# Fitting a minibinder to a MarR family regulator

The target is a DNA-binding transcriptional regulator of the MarR family, from Pseudomonadota. The site in question combines loops, strands and parts of neighbouring helices. Our starting point is a 69-residue minibinder with three helices.

Target sequence: MIKDQSWLTDASPCCATAMRKASRRLTQFYDDALAYSGIRSTQYAILAELNRRPMFPPTMQELADVMVMDRSALGHNLRPLERDGLLTLRQSNSDRRRRHVVLTQKGTEKAREAEQLWRTAQNRFVALFGEPNAAELRATLLEIAYDDRLSTLKY

Starting binder: MDKKVEELVQKFKDAQREYKRTGEYKYYSDAVDYWFKAMEYIEEHGVDEAVIKEEKKAVSAELEKAENQ

Folding the sequences together gives this model.
């Protein structure tokens, strides 16, 4: 497929730019598959994380860390989900300033519905890209995402 | 005191397992409630947050093992 447009894909050697281009393409691919759920792939990622085993209700900061998002970006992503009744922020009795993110019943139902649509996209991507290639890609990307040397290394 | 934490964490794990098996929201809600009770109990007795992190790790490992079986 790409070979028919090689002049368009012969781009900068920058790893970050290549990753952003791939991210934009994959985001649209998964968003299209999730369309019937009424949520985008980034929203599904949050709901899925909250519904994942094991389901510890994370604090805002813990969820931001897991999602590799700054706190402000997470807040913007959570706002429409909370407005739509898919999750709530729950305070502990011992520290009312520390809010935990908890799915509602509607949120668990949405996560389950969206998971089925997500699975279709995942299977199609793996079939197109190749199962070993997809596994290696995912492992490499997660290694980058959680490598604290990239956030603490000074030049 | 440690027995109370173990009891609440066990109830959390049981509820999580039932939620995974049934999909019934009541078990999700129960699991959340038991976890909050455990955290409140730990904080009332001055247990440092490193202990909470270790408990999360231990519970995660047990639940992942049970799911793979």
């Amino acid at each position: 497929m790409i070979k028919d447009q090689s002049w368009l894909t012969d781009a900068s050697p920058c790893c970050a730019t290549a990753m952003r281009k791939a991210s934009r393409r994959l985001t649209q691919f998964y968003d299209d598959a999730l369309a019937y759920s009424g949520i985008r792939s980034t929203q599904y990622a949050i709901l899925a994380e909250l519904n994942r085993r094991p389901m510890f209700p994370p604090t805002m900061q813990e969820l931001a860390d897991v999602m590799v998002m700054d706190r402000s970006a997470l807040g913007h992503n959570l706002r429409p989900l909370e407005r739509d009744g898919l999750l709530t922020l729950r305070q502990s009795n011992s520290d009312r300033r520390r809010r935990h993110v908890v799915l509602t019943q509607k949120g668990t139902e949405k996560a389950r519905e969206a998971e089925q649509l997500w699975r279709t996209a995942q299977n199609r991507f793996v079939a197109l890209f190749g199962e070993p290639n997809a596994a290696e890609l995912r492992a490499t990307l997660l290694e980058i995402a959680y490598d604290d040397r990239l956030s603490t290394l000074k030049y | 005191m440690d027995k109370k934490v173990e009891e609440l964490v066990q109830k959390f794990k049981d509820a999580q397992r039932e939620y995974k098996r049934t999909g019934e929201y009541k078990y999700y809600s129960d699991a959340v409630d038991y976890w909050f009770k455990a955290m409140e109990y730990i904080e009332e007795h001055g247990v440092d947050e490193a202990v909470i992190k270790e408990e999360k790790k231990a519970v995660s490992a047990e639940l992942e093992k049970a799911e793979n079986q």

All structures and binding changes here are computational predictions, not experimental observations. Each variant is compared with the parent sequence, meaning the best design so far. Mutations are always in the binder, and because they come in groups, explanations for individual ones are inferences.

## 1. K20R/Y28L/L63V

Q: What does K20R/Y28L/L63V do to target engagement?

A: Engagement is predicted to strengthen, and this becomes the parent sequence. On helix 2, Tyr28 lies against target Met55, Leu103 and Thr108 and hydrogen-bonds to the Leu103 backbone. Leu28 instead meets target Pro54 and Met55, a nonpolar patch that may suit a compact aliphatic side chain. Binder Val32 also trades target Val102 for Met55. Position 20 makes no lasting contact either way, and position 63 stays against target Arg53.

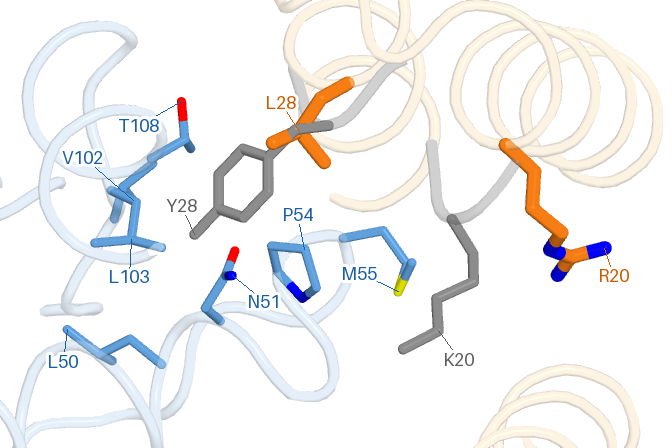
Y28L and K20R, with old side chains gray, new ones orange, and target residues including Pro54, Met55 and Leu103 blue. Each close-up shows one of several predicted models, with close polar atoms joined by dashes; a bond that most other predictions lack is treated as absent in the text.

## 2. F12M/Y19W/F36N

Q: If F12M/Y19W/F36N were made, would it lose grip on the target?

A: Yes, its predicted grip loosens sharply, leaving no reliable bound structure. In the parent sequence, Phe12 covers target Met55 and Phe56, while Phe36 rests on target Pro57, Arg90 and His100. Flexible methionine and small, polar asparagine may be poor substitutes for those rings. Tyr19 only grazes the target to begin with.

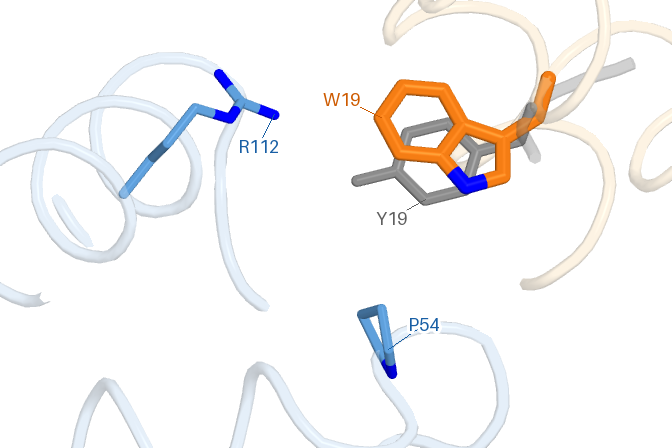
Y19W overlaid on the parent's pose, near target Pro54 and Arg112.

## 3. V32W/K56L

Q: Would V32W/K56L tighten or loosen the grip?

A: Loosen it greatly, according to the model, which cannot place the binder with confidence. Val32 sits against target Met55 and Pro57, where tryptophan may simply be too large. Leucine also replaces the long Lys56 side chain that lies along target Phe56.

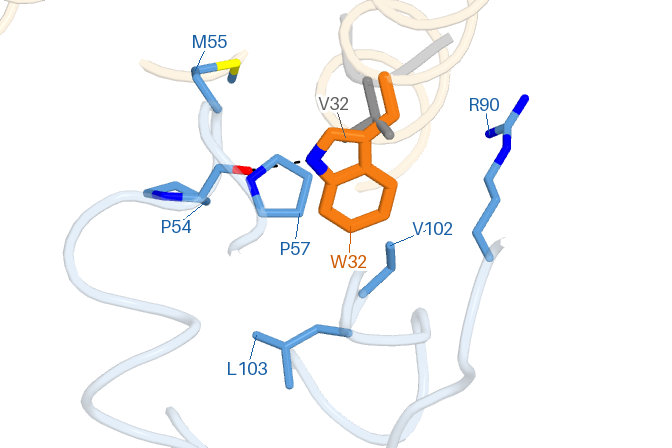
V32W among target Pro54, Met55, Pro57 and Val102.

## 4. Q16V/E40L/E43I

Q: What is the call on Q16V/E40L/E43I: keep, cut or indifferent?

A: Cut; predicted binding is far worse, and the binder's position is uncertain. Glu40 normally hydrogen-bonds to target Asn93, while Glu43 bonds to target Ser94 and forms a salt bridge with Arg98. Leucine and isoleucine can do neither, probably leaving that polar loop without partners. Valine also shortens the side chain at position 16, which touches target Met55.

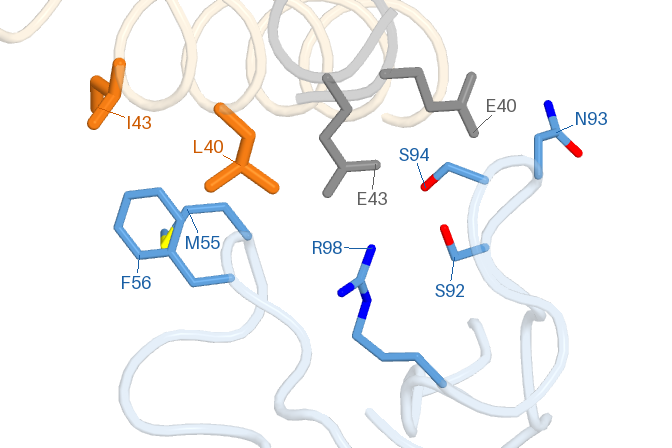
E43I and E40L overlaid on the parent's pose, beside target Asn93, Ser94 and Arg98.

## 5. Y25D/E40T

Q: Does Y25D/E40T bind less or more avidly than the parent sequence?

A: Far less avidly, by prediction, with no convincing complex. Tyr25 hydrogen-bonds to the backbone of target Leu103 and leans on Thr104, Gln105 and Thr108. Aspartate has neither its reach nor its broad face, and Thr40 may fall short of target Asn93.

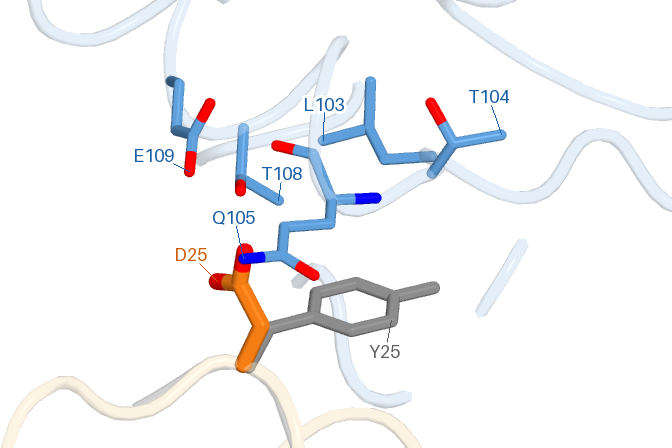
Y25D overlaid on the parent's pose, near target Leu103, Gln105 and Thr108.

## 6. Q16Y/W35Y

Q: How does Q16Y/W35Y affect target engagement?

A: Stronger engagement is predicted, and both mutations join the parent sequence. Tyr16 keeps glutamine's contact with target Met55, perhaps offering methionine a more agreeable aromatic surface. Where Trp35 contacts only target Phe56, the smaller Tyr35 meets Pro57 too, and aromatic rings often sit well against proline. Next door, binder Phe36 picks up target Val102.

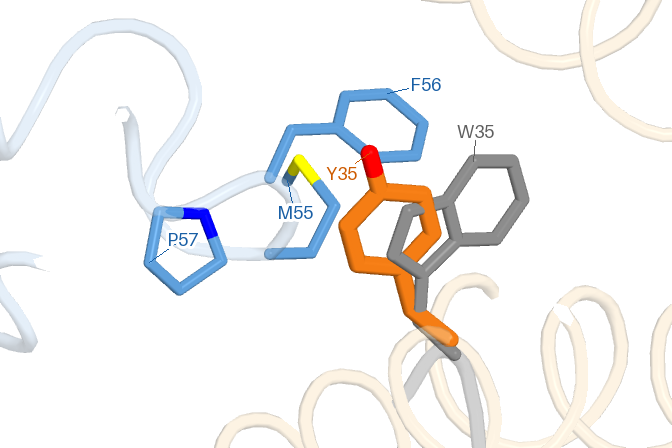
W35Y beside target Met55, Phe56 and Pro57.

## 7. I52T/S60I

Q: Would a binder carrying I52T/S60I lose grip?

A: Yes, a large loss is expected, and no trustworthy binding arrangement emerges. The contacts explain little: Ile52 has no consistent target partner, and Ser60 just brushes target Arg53. One possibility is that the mutations disturb how helix 3 sits within the binder.

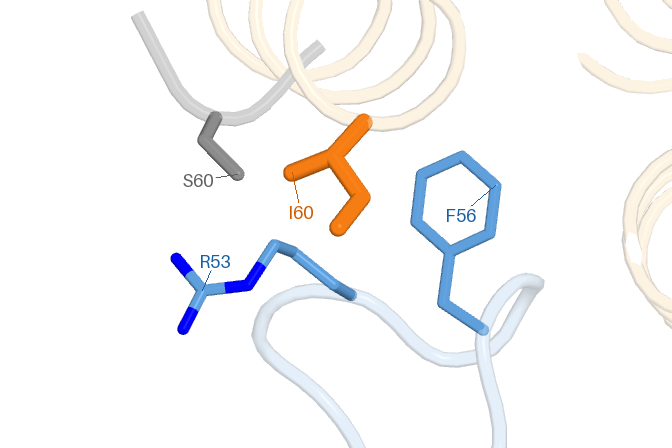
S60I overlaid on the parent's pose, near target Arg53 and Phe56.

## 8. L28Y/Y35W/S60D

Q: Does L28Y/Y35W/S60D tighten or loosen the grip?

A: It loosens the modelled grip considerably. Restored Tyr28 regains its hydrogen bond to target Leu103 but gives up Pro54. Binder Val32 loses target Met55, and binder Phe36 loses target Val102. Trp35 retains the contacts of Tyr35, while Asp60 puts a charge at the edge of target Pro54 and Phe56. Although binder Tyr16 and Tyr19 also gain hydrogen bonds, altered packing or the new charge may outweigh them.

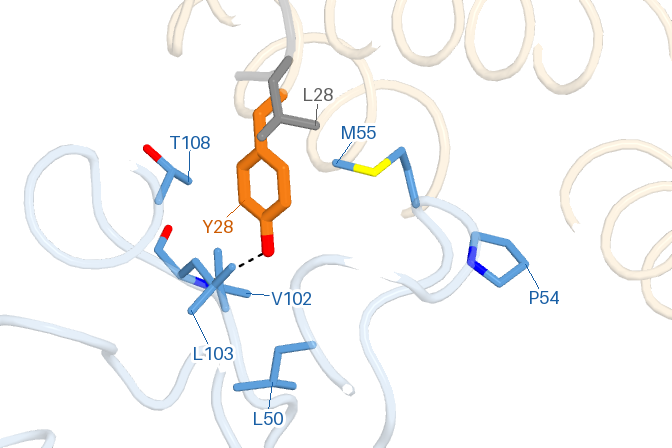
L28Y among target Pro54, Met55, Val102 and Leu103.

## 9. F36I/S60N

Q: Keep, cut or indifferent on F36I/S60N?

A: Indifferent; predicted binding is about flat, so the parent sequence stays. Ile36 holds target Pro57 and His100 but drops Arg90 and Val102, while Asn60 gains a hydrogen bond to target Arg53. Binder Glu40 switches its hydrogen bond from target Asn93 to Ser92, and binder Glu43 loses its bond to target Ser94. Gains and losses may cancel.

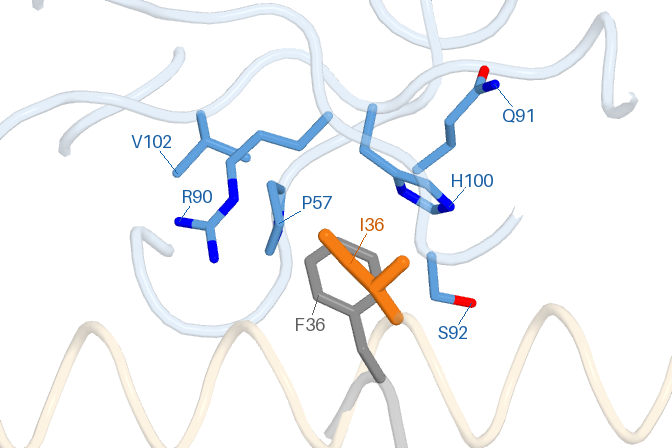
F36I near target Pro57, Arg90, His100 and Val102.

## 10. F12I/E40D

Q: Is F12I/E40D a less or more avid binder than the parent sequence?

A: Much less avid, the model predicts. Unlike phenylalanine, Ile12 misses target Phe56 and scarcely reaches Met55. Target Phe56 also leaves binder Lys56 and Val59 for Val63 and Glu64. Asp40 hydrogen-bonds to target Asn93 and Ser94, so the disrupted nonpolar packing looks the likelier cause.

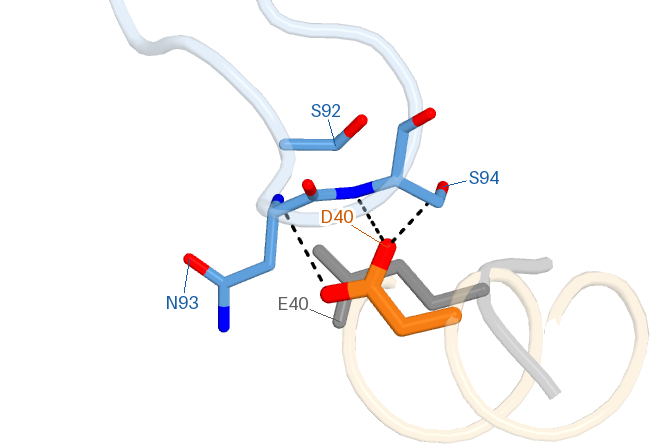
E40D beside target Ser92, Asn93 and Ser94.

## 11. V9A/A61K

Q: What is the consequence of V9A/A61K for target engagement?

A: Predicted engagement is far weaker. Neither position holds a contact with the target before or after, so the interface offers no explanation. An effect on the binder's own fold is conceivable.

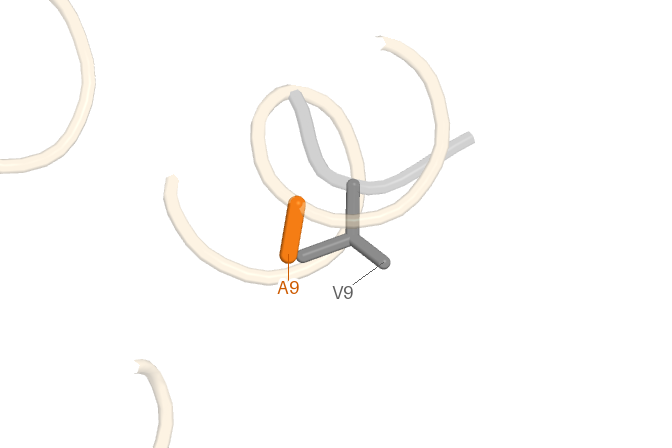
V9A, with no target residue close enough to draw.

## 12. A31E/E43D/K56Y

Q: If A31E/E43D/K56Y were made, would it lose grip?

A: Yes, its computed grip weakens drastically, with no dependable placement. Ala31 lies at the fringe of target Met55, probably an awkward spot for a larger, charged residue. Asp43 keeps the charge of Glu43 but has less reach toward target Ser94 and Arg98, and binder Tyr56 may crowd target Phe56.

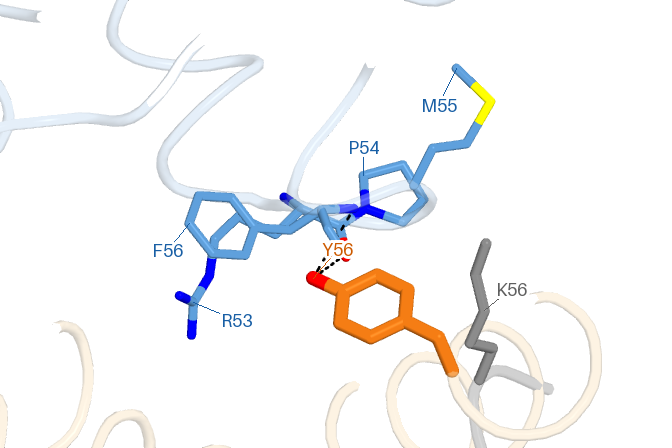
Binder K56Y near target Pro54, Met55 and Phe56.

## 13. Y25N/E43N

Q: Would Y25N/E43N make the grip tighter or looser?

A: Much looser in the prediction, which leaves the bound geometry unresolved. Asparagine can hydrogen-bond, but it probably cannot span target Leu103 to Thr108 as Tyr25 does. At position 43, it removes the charge that pairs with target Arg98.

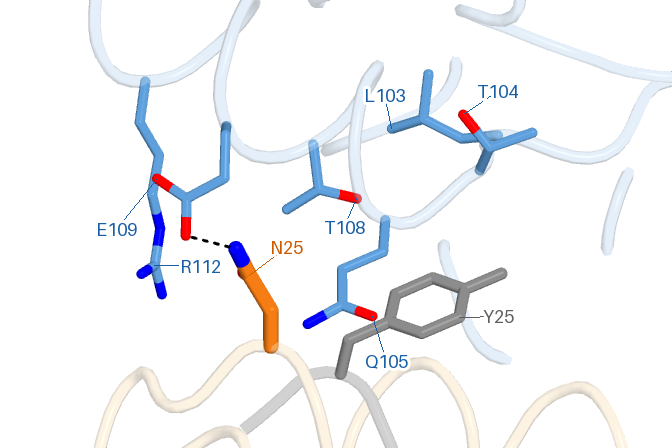
Y25N beside target Leu103, Thr104, Gln105 and Thr108.

## 14. F12E/E40Q/K56F

Q: What is the verdict on F12E/E40Q/K56F: keep, cut or indifferent?

A: Cut; modelled binding falls steeply. Glu12 loses the ring's contact with target Phe56 and only skims Met55, a likely mismatch of charge and greasy surface. Gln40 lacks glutamate's hydrogen bond to target Asn93. The binder's new Phe56 still meets the target's Phe56, and salt bridges rearrange along helix 3, but these do not appear to compensate.

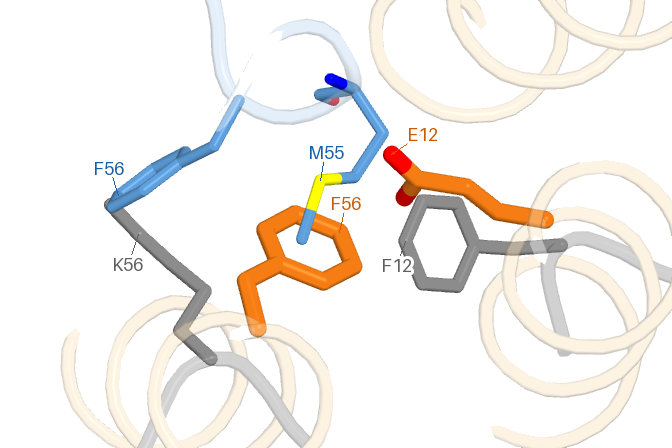
Binder F12E and K56F beside target Met55 and Phe56.

## 15. Y35W/F36Y/E40R

Q: Would Y35W/F36Y/E40R bind less or more avidly than the parent sequence?

A: Far less avidly, says the model, and no clear binding mode appears. Tyr36 adds a hydroxyl where phenylalanine nestles among target Pro57, His100 and Val102, possibly burying it without a partner. Arg40 reverses the charge facing target Asn93. Tryptophan at 35 packs against target Phe56 in earlier designs, so it seems less likely to dislodge the binder alone.

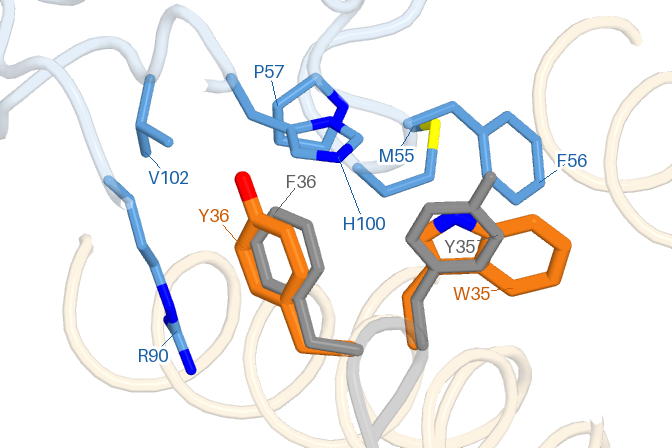
F36Y and Y35W overlaid on the parent's pose, near target Phe56, Pro57 and His100.

## 16. Y25L/E40H/V63W

Q: What happens to target engagement with Y25L/E40H/V63W?

A: It is expected to weaken greatly, and the modelled complex is unreliable. Leu25 remains hydrophobic but cannot make tyrosine's hydrogen bond to target Leu103. His40 changes the shape and charge presented to target Asn93, and Trp63 adds bulk where valine lightly touches target Arg52 and Arg53.

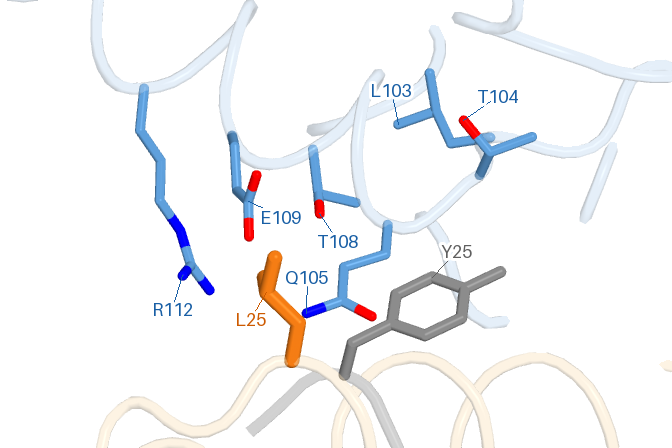
Y25L overlaid on the parent's pose, near target Leu103, Gln105 and Thr108.

## 17. F36Y/E40D/V59A

Q: Would F36Y/E40D/V59A cost the binder any grip?

A: Yes, the predicted loss is large, with no well-defined docking. Tyr36 again brings a hydroxyl toward target Pro57 and Val102, and Ala59 trims a side chain that supports target Phe56. Asp40 can reach target Asn93 in variant 10, so suspicion leans toward the other mutations.

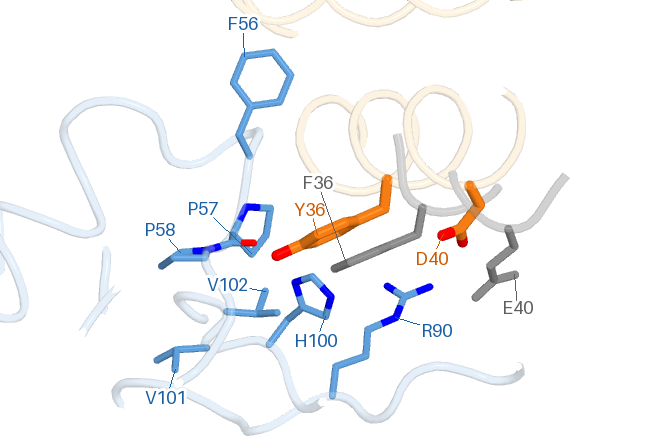
F36Y and E40D overlaid on the parent's pose, with target Pro57, Arg90, His100 and Val102.

## 18. D33P/Y35L/K56H

Q: Will D33P/Y35L/K56H tighten or loosen the grip?

A: Loosen it severely, by prediction, with no credible bound structure. Proline removes the salt bridge from Asp33 to target Arg90 and may kink helix 2. Leu35 gives up the ring facing target Phe56 and Pro57, while His56 replaces another neighbour of target Phe56.

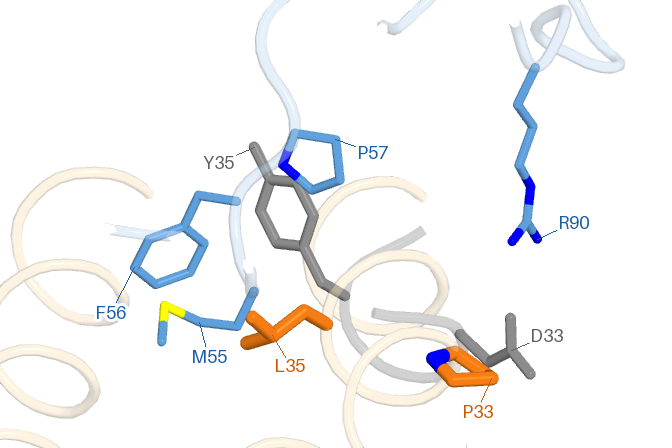
Y35L and D33P overlaid on the parent's pose, near target Phe56, Pro57 and Arg90.

## What this target wants

The best design is variant 6, carrying Q16Y/K20R/Y28L/W35Y/L63V. Its predicted binding is far better than that of the starting binder.

Final sequence: MDKKVEELVQKFKDAYREYRRTGEYKYLSDAVDYYFKAMEYIEEHGVDEAVIKEEKKAVSAEVEKAENQ

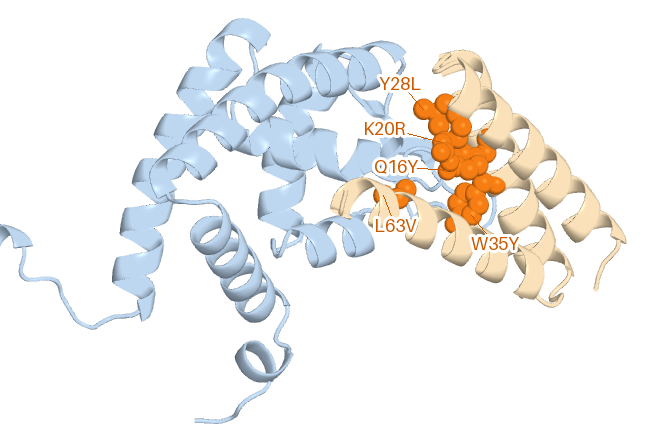
The final complex, with the target pale blue, the binder pale orange, and side chains that differ from the start as orange spheres.

The predictions favor close, mostly nonpolar packing around the target loop from Pro54 to Pro57. The binder supplies rings with Phe12, Tyr16 and Tyr35, compact aliphatic groups with Leu28, Val32 and Val59, and a long side chain with Lys56. Position 36 appears to want a hydrophobic residue: phenylalanine, or isoleucine when accompanied by Asn60.

Around that patch, the favored design matches the target's polar groups. Binder Tyr25 offers both a ring and a hydrogen bond to the target's Leu103 backbone. Binder Asp33 and Glu43 pair with target Arg90 and Arg98, and binder Glu40 bonds to target Asn93.

The predictions disfavor variants that remove the rings at binder positions 12 or 25, enlarge Val32, add polarity at 36, put proline in helix 2, or replace Glu40, Glu43 or Lys56, although none of these changes is tested alone. Extra hydrogen bonds are no guarantee of better predicted binding when the packing shifts, and even positions that never touch the target deserve care.